Nanobody substitutions against a Spirochaetota nucleotidyltransferase domain

The target is a polymerase beta nucleotidyltransferase domain-containing protein from a Spirochaetota bacterium.

Target sequence: MSVDFGVDMKKVREFLKGKTEKRRLLLDERYERACRDFESIAGRVADELNPVRIYQWGSLLDRRRFSEISDIDIAVEGLNGPEEYFRTVGIAMDISSLPVDVVEMEKIPSDIADRIRKKGRIVYERKDQ

Starting nanobody, numbered sequentially: EVQLQASGGGLVQAGGSLRLSCAASGRTSDIKVMAWFRQAPGKEREFVTAIRLFDGSTSYTDSVKGRFTISRDNAKNTVYLEMNSLKPEDTAVYYCATKGTFYREIPTGGEDYDYWGQGTQVTVSS

In silico complex, binder last:
């Protein structure tokens, strides 16, 4: 028989508070790793493939939107053919264990590309010669 | 906005060493490249060195290679310039600058950099 419902509920609340805090810390660590991984992927893609631009977009732009299932969203402009796309994916897989979504700006619907240009963040630009 | 504070300059004898610091504040998440430039009296500002922050790759102008080292503090938005074997021709005001996007090759032109510090004087006596 429940002897003291208030004592039982206090222990339950403290247990759940502990779990919530641990989950929040793990999510913060995942976000920081995703940001670092994004920057490493972008840098290596730039060095190896010299695309026209690389964009950061999606939930990585806003920690509050980032979740346990969020991808690292990267958009690339100016890859030369499917071999460079697959190489970009390979680079992403070499660097990160998190899900990475690589899109080509030229191959997505124009309204989605326009949103990335407006709300995304350019992190790399090829210098014109 | 990004604000940059360069410090560590001073007077030193030829052959001596100095360590410059550049601390960044404000929107530091936008910083991808940090660079040092210098301007001697009566001369144009020239590139000295830079570092890409994500991988630590560096570039140096030829006249300082082997004598100067750029490094970063991962816990702070600060870069350092270790200057060894200083020569009278190193006398200049040293400026730090930052760029919010990176290029494959680190840019050496000042027009490519977005934010600039006030500078710190380095004087190397014979």
């Amino acid at each position: 028989m429940s002897v003291d419902f208030g004592v039982d509920m206090k222990k339950v609340r403290e247990f759940l508070k502990g779990k919530t805090e641990k989950r929040r810390l793990l999510l913060d660590e995942r976000y920081e790793r995703a940001c670092r991984d994004f920057e490493s992927i972008a840098g290596r893609v730039a060095d190896e493939l010299n695309p026209v631009r690389i964009y950061q977009w999606g939930s990585l732009l806003d920690r509050r939107r980032f979740s346990e299932i969020s991808d690292i969203d990267i958009a690339v402009e100016g890859l030369n053919g499917p071999e460079e796309y697959f190489r970009t994916v390979g680079i992403a897989m070499d660097i990160s264990s998190l899900p990475v979504d690589v899109v080509e700006m030229e191959k997505i619907p124009s309204d989605i590309a326009d949103r990335i240009r407006k709300k995304g963040r350019i992190v790399y630009e090829r210098k014109d010669q | 906005e990004v604000q940059l504070q360069a410090s560590g300059g001073g007077l030193v004898q030829a052959g001596g060493s100095l360590r410059l610091s550049c601390a960044a504040s404000g929107r530091t998440s936008d910083i991808k490249v940090m660079a040092w430039f210098r301007q001697a009296p009566g001369k144009e500002r020239e590139f000295v060195t830079a570092i890409r922050l994500f991988d630590g790759s560096t570039s140096y102008t030829d006249s300082v290679k082997g004598r100067f080292t750029i490094s970063r503090d991962n816990a702070k938005n600060t870069v350092y310039l270790e200057m060894n074997s200083l020569k009278p021709e190193d006398t200049a005001v040293y400026y730090c600058a930052t760029k919010g996007t990176f290029y494959r090759e680190i840019p050496t032109g000042g027009e490519d950099y977005d934010y600039w510090g006030q500078g710190t004087q380095v004087t190397v006596s014979s």

Every structure here is computed, and every binding effect is a prediction rather than a measurement.

Problem. The starting nanobody is the first parent sequence. Its CDR3 residue Arg104 lies against target Asp47 and Asn50 and hydrogen-bonds to the Asp47 backbone. How would you describe the impact of Arg104His on binding?

Solution. Negative, by prediction. The mutant cannot be placed reliably on the target. Histidine probably lacks arginine's reach and positive charge.

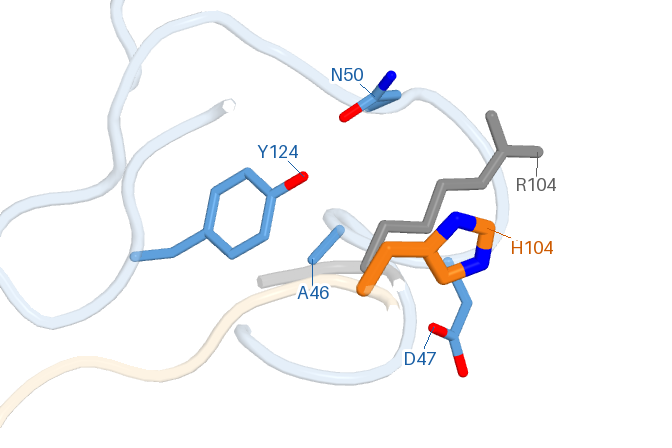
Arg104His near target Ala46, Asp47, Asn50 and Tyr124, with the old side chain gray, the new one orange and target residues blue. Dashes in these pictures mark polar contacts in a single prediction; the text counts only contacts that most of the models share.

Problem. Binder Phe54, in CDR2, rests on Glu39 and Gly43 of a target helix. What happens to binding with Phe54Tyr?

Solution. Predicted binding increases, and this becomes the parent sequence. Tyrosine contacts Ser40, Gly43 and Arg44 and hydrogen-bonds to Asp47 and the Arg44 backbone. The added hydroxyl likely helps anchor the ring.

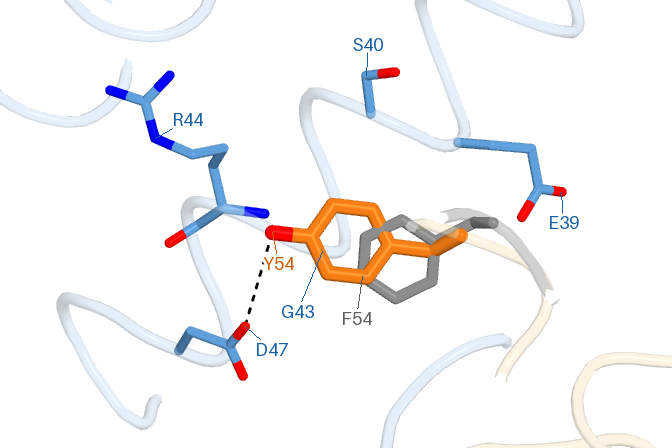
Phe54Tyr with target Glu39, Ser40, Gly43, Arg44 and Asp47.

Problem. Binder Phe102, in CDR3, touches target Gly43, Ala46, Val123 and Tyr124, and pairs backbone to backbone with Val123. Would the Phe102Leu mutant bind more weakly than the parent sequence, or more strongly?

Solution. Probably neither; the predictions are roughly equal, so Phe102 stays. Leucine keeps the backbone bond and the Gly43 and Tyr124 contacts, while binder Tyr103 loses touch with target Glu125. The ring appears dispensable.

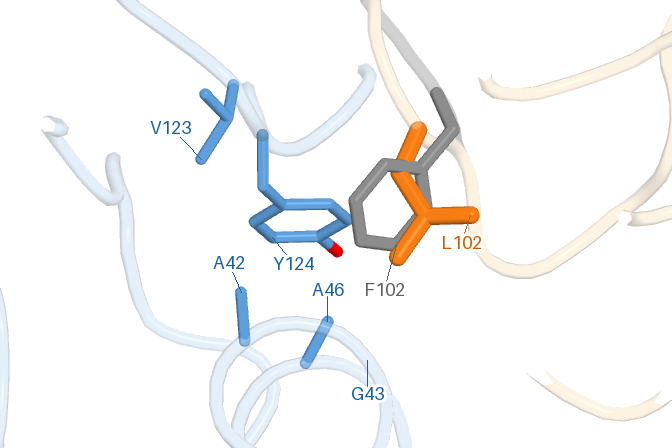
Phe102Leu with target Ala42, Gly43, Ala46, Val123 and Tyr124.

Problem. Binder Thr101, in CDR3, sits against Ile122 and Val123 of a target strand. Should Thr101Tyr be considered a downgrade?

Solution. Yes, a large predicted downgrade, with no dependable model of the complex. A bulky ring may fit poorly beside the paired backbones.

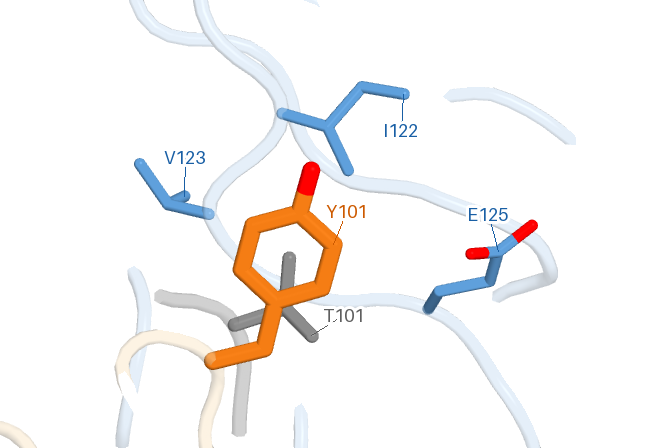
Thr101Tyr with target Ile122, Val123 and Glu125.

Problem. In the current parent sequence, Arg104 contacts target Ala46, Asp47, Asn50 and Tyr124 and bonds to the Asp47 backbone. What is the impact of Arg104Asp?

Solution. Strongly negative, the prediction says, and the binding mode becomes uncertain. Aspartate is short, cannot donate that hydrogen bond and probably repels Asp47.

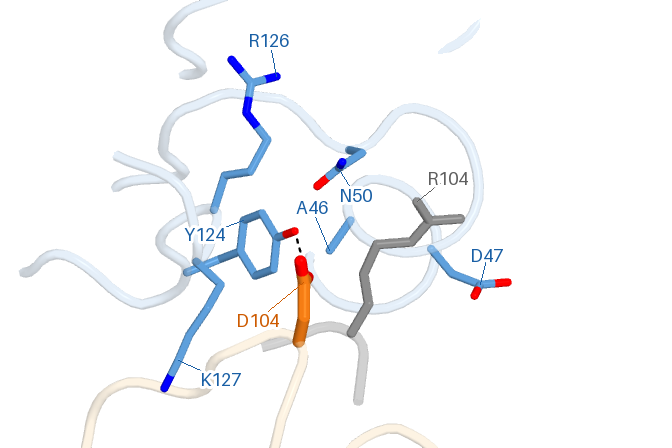
Arg104Asp with target Ala46, Asp47, Asn50, Tyr124, Arg126 and Lys127.

Problem. Suppose Arg104Tyr replaces that same arginine beside target Asp47. What happens to binding?

Solution. Predicted binding falls sharply, again without a trustworthy placement. Size alone seems insufficient; all three replacements point to a need for a long, flexible, positive side chain.

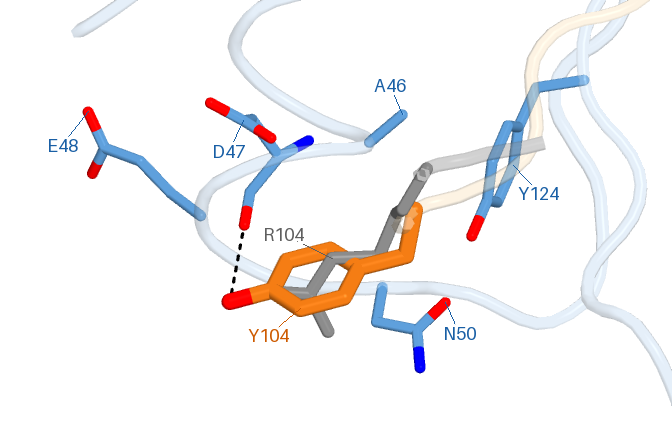
Arg104Tyr with target Ala46, Asp47, Glu48, Asn50 and Tyr124.

Problem. Binder Asp30, in CDR1, forms a salt bridge and a backbone hydrogen bond with target Arg121. Binder Tyr103, in CDR3, leans on target Glu125 and Lys127. Would Asp30His/Tyr103Glu bind more weakly or more strongly?

Solution. More strongly, by prediction, and both substitutions enter the parent sequence. His30 simply rests against Arg121, and Glu103 against Lys127. Glutamate may suit the lysine's charge, although no salt bridge is modelled between them. Neither substitution can be credited alone.

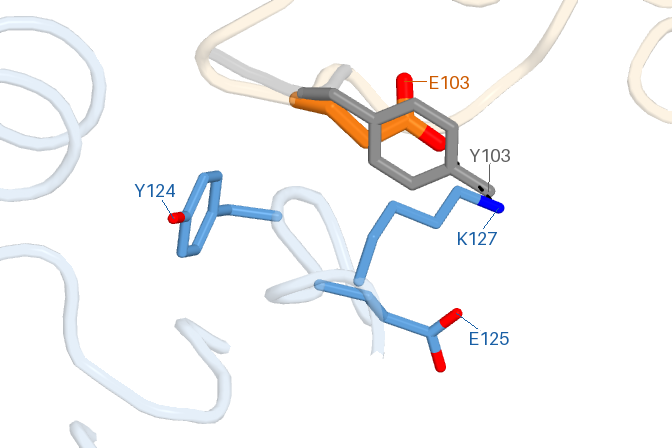
Tyr103Glu with target Tyr124, Glu125 and Lys127.

Problem. Binder Phe102 still touches target Gly43, Ala46, Val123 and Tyr124, with backbone bonds to Val123 and Glu125. Is Phe102Val a downgrade?

Solution. Yes, a severe one in the prediction. Valine keeps Gly43, Tyr124 and the Val123 bond but loses the rest. Binder Thr101 also leaves Ile122, although Arg104 gains a bond to the Ala46 backbone. Leucine was tolerated with similar contacts, so valine's shorter, beta-branched shape may be responsible.

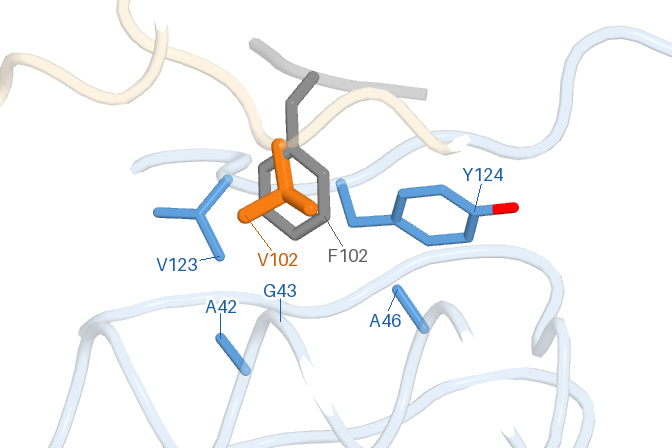
Phe102Val with target Ala42, Gly43, Ala46, Val123 and Tyr124.

Problem. In this parent sequence's model, Tyr54 lies on target Ser40 and Gly43. How would you describe the impact of Tyr54Ile?

Solution. Negative, as predicted, so tyrosine stays. Isoleucine touches only Glu39, while binder Phe102 picks up target Ala42. A flat ring probably covers the helix at Gly43 better than a branched chain.

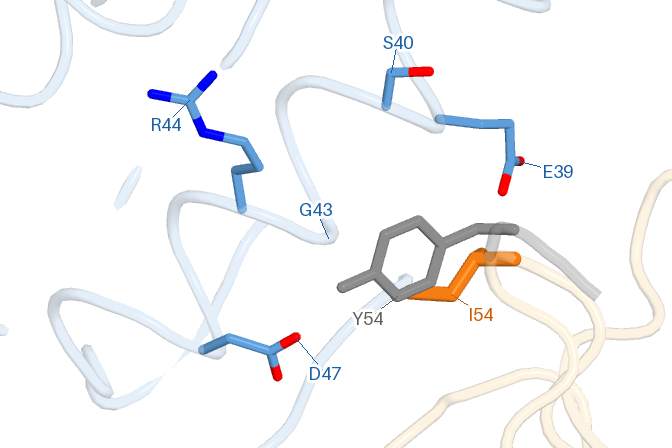
Tyr54Ile with target Glu39, Ser40, Gly43, Arg44 and Asp47.

Problem. Binder Phe102 bridges the target's helix at Gly43 and Ala46 and its strand at Val123 and Tyr124. What happens to binding if Phe102Leu is introduced now, alongside His30 and Glu103?

Solution. Computed binding increases, and Leu102 is carried forward. Leucine retains just Gly43 and the Val123 backbone bond, while binder Arg104 gains a bond to the Ala46 backbone. Valine produced that bond too, so the contacts do not explain the gain. A substitution's effect can apparently depend on its background.

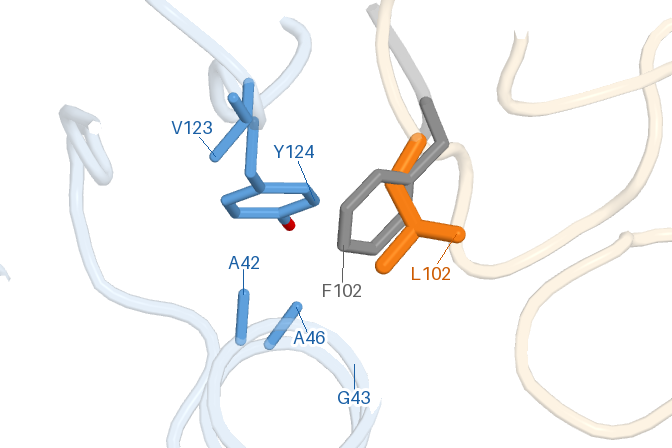
Phe102Leu with target Ala42, Gly43, Ala46, Val123 and Tyr124.

Problem. Binder Leu102 now touches target Gly43 and pairs with the Val123 backbone. Would Leu102Tyr bind more weakly or more strongly?

Solution. More weakly, the model suggests, so leucine stays. Tyrosine adds contacts with Ala46, Asp47 and Tyr124 and a hydrogen bond to Asp47, but binder Tyr54 loses a bond to the Gly43 backbone. The larger side chain may disturb its neighbor despite making more contacts.

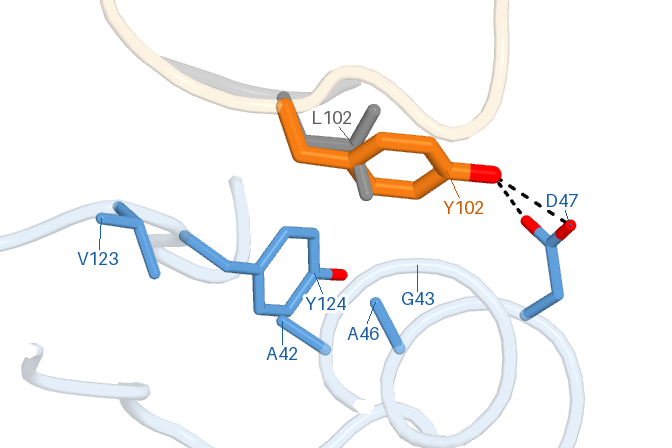
Leu102Tyr with target Ala42, Gly43, Ala46, Asp47, Val123 and Tyr124.

Problem. Binder Arg52, in CDR2, forms a salt bridge with target Asp47. Should Arg52Phe count as a downgrade?

Solution. Yes, a major predicted downgrade, leaving no convincing bound arrangement. Phenylalanine cannot pair with Asp47, and the nearby negative charge of binder Asp55 is probably left unbalanced.

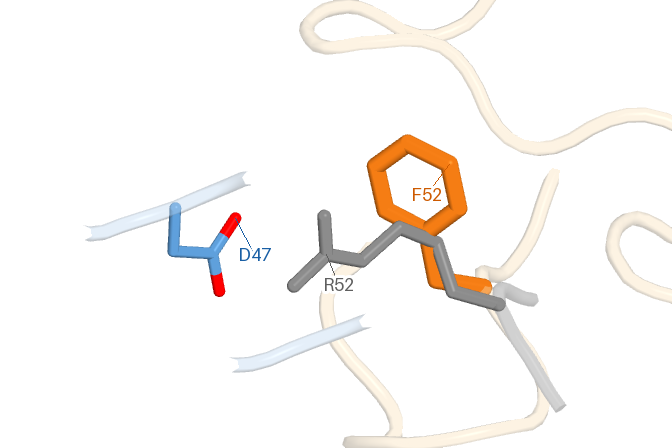
Arg52Phe with target Asp47.

Problem. Binder Thr101 still rests on target Ile122 and Val123. What is the impact of Thr101Phe?

Solution. The predicted impact is negative. Phenylalanine contacts Ile122, Tyr124 and Glu125, and binder Leu102 gains Ala42 and Val123. The added contacts do not account for the decline, but as with tyrosine, a ring may be too bulky here.

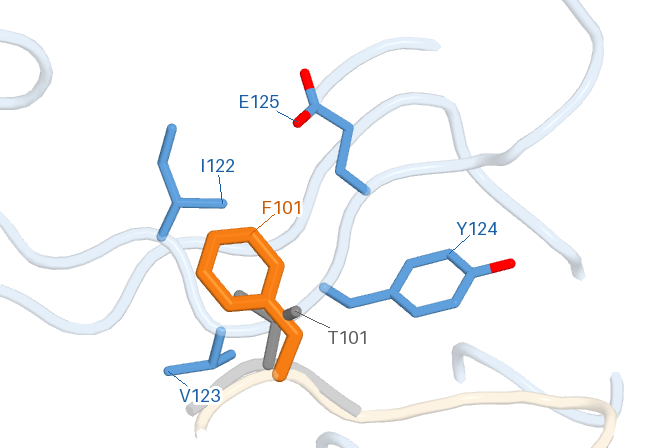
Thr101Phe with target Ile122, Val123, Tyr124 and Glu125.

Problem. Take the same threonine, beside target Ile122 and Val123. What happens to binding with Thr101Val?

Solution. Modelled binding increases, and Val101 joins the parent sequence. Valine touches Ile122, Tyr124 and Glu125. Binder Leu102 gains a backbone bond to Glu125 but leaves Gly43, and Arg104 loses its Ala46 bond. Swapping a hydroxyl for a methyl likely improves nonpolar packing without adding bulk.

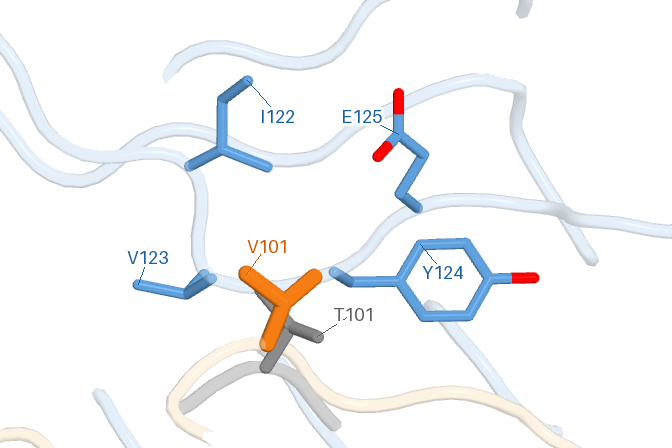
Thr101Val with target Ile122, Val123, Tyr124 and Glu125.

Problem. Binder Glu103 lies against target Lys127. Would Glu103Phe bind more weakly or more strongly?

Solution. Weaker binding is expected, so glutamate stays. Phenylalanine also touches Lys127, binder Asp112 forms a salt bridge with that lysine, and Arg104 regains its Ala46 bond. These gains leave the result unexplained, though an acid may suit this charged spot better than a ring.

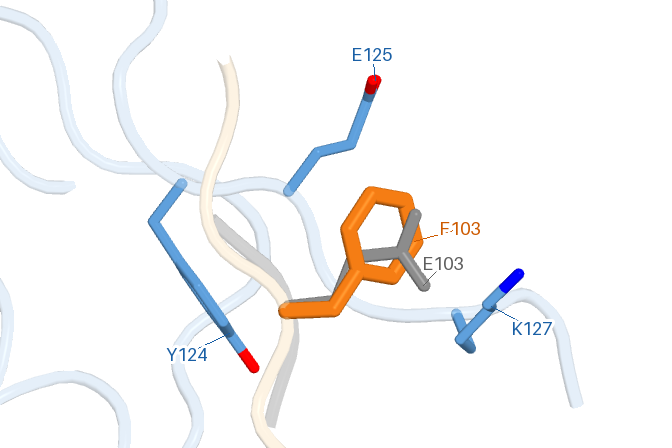
Glu103Phe with target Tyr124, Glu125 and Lys127.

Problem. Binder Tyr54 now covers target Ser40, Gly43 and Arg44, hydrogen-bonding to Asp47 and the Gly43 and Arg44 backbones. Is Tyr54Leu a downgrade?

Solution. Yes, a steep predicted downgrade. Leucine reaches only Glu39 and Ser40, without those bonds. Binder Lys32 also loses Val123, and Arg104 its packing against Ala46 and Asp47. Both ring and hydroxyl seem to matter.

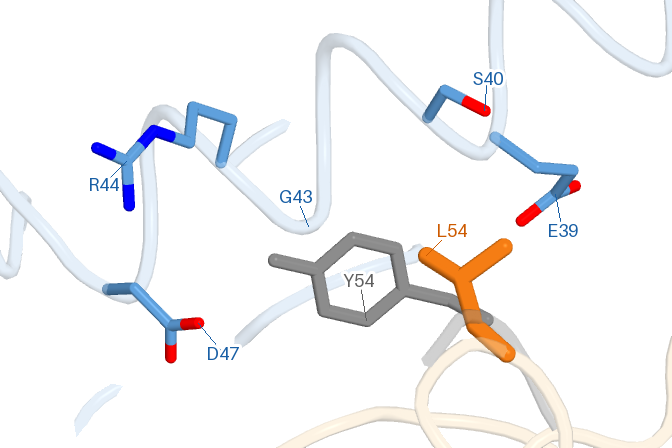
Tyr54Leu with target Glu39, Ser40, Gly43, Arg44 and Asp47.

The best design carries Asp30His/Phe54Tyr/Thr101Val/Phe102Leu/Tyr103Glu. It has a confidently modelled interface and is predicted to bind far better than the starting nanobody.

Final sequence: EVQLQASGGGLVQAGGSLRLSCAASGRTSHIKVMAWFRQAPGKEREFVTAIRLYDGSTSYTDSVKGRFTISRDNAKNTVYLEMNSLKPEDTAVYYCATKGVLEREIPTGGEDYDYWGQGTQVTVSS

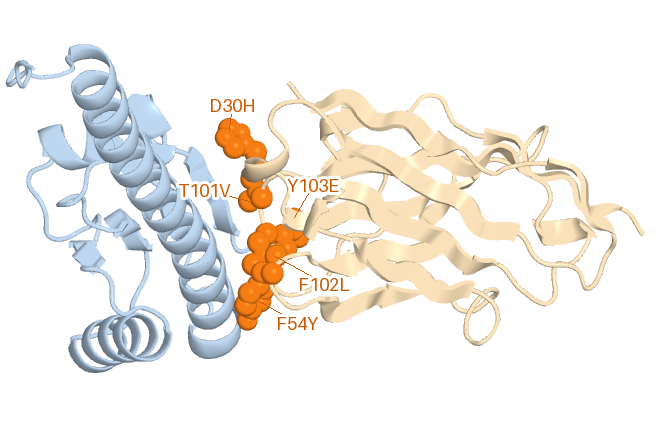
The final complex, with the target pale blue, the binder pale orange and the side chains that differ from the start as orange spheres.

The predictions favor a binder that grips both the target helix around Asp47 and the strand from Arg121 to Glu125. On the helix, they favor arginines at binder positions 52 and 104, engaging Asp47's side chain and backbone respectively, and tyrosine at 54, lying over Gly43. Binder Lys32 forms a salt bridge with Glu39, though it was never varied.

Along the strand, they favor compact, nonpolar valine at binder position 101 and leucine at 102, whose backbone pairs with Val123 and Glu125. Glutamate at 103 suits target Lys127, while His30 is supported only in combination with it. The predictions argue against replacing either arginine, against aliphatic residues at 54, aromatic rings at 101, valine or tyrosine at 102, and phenylalanine at 103.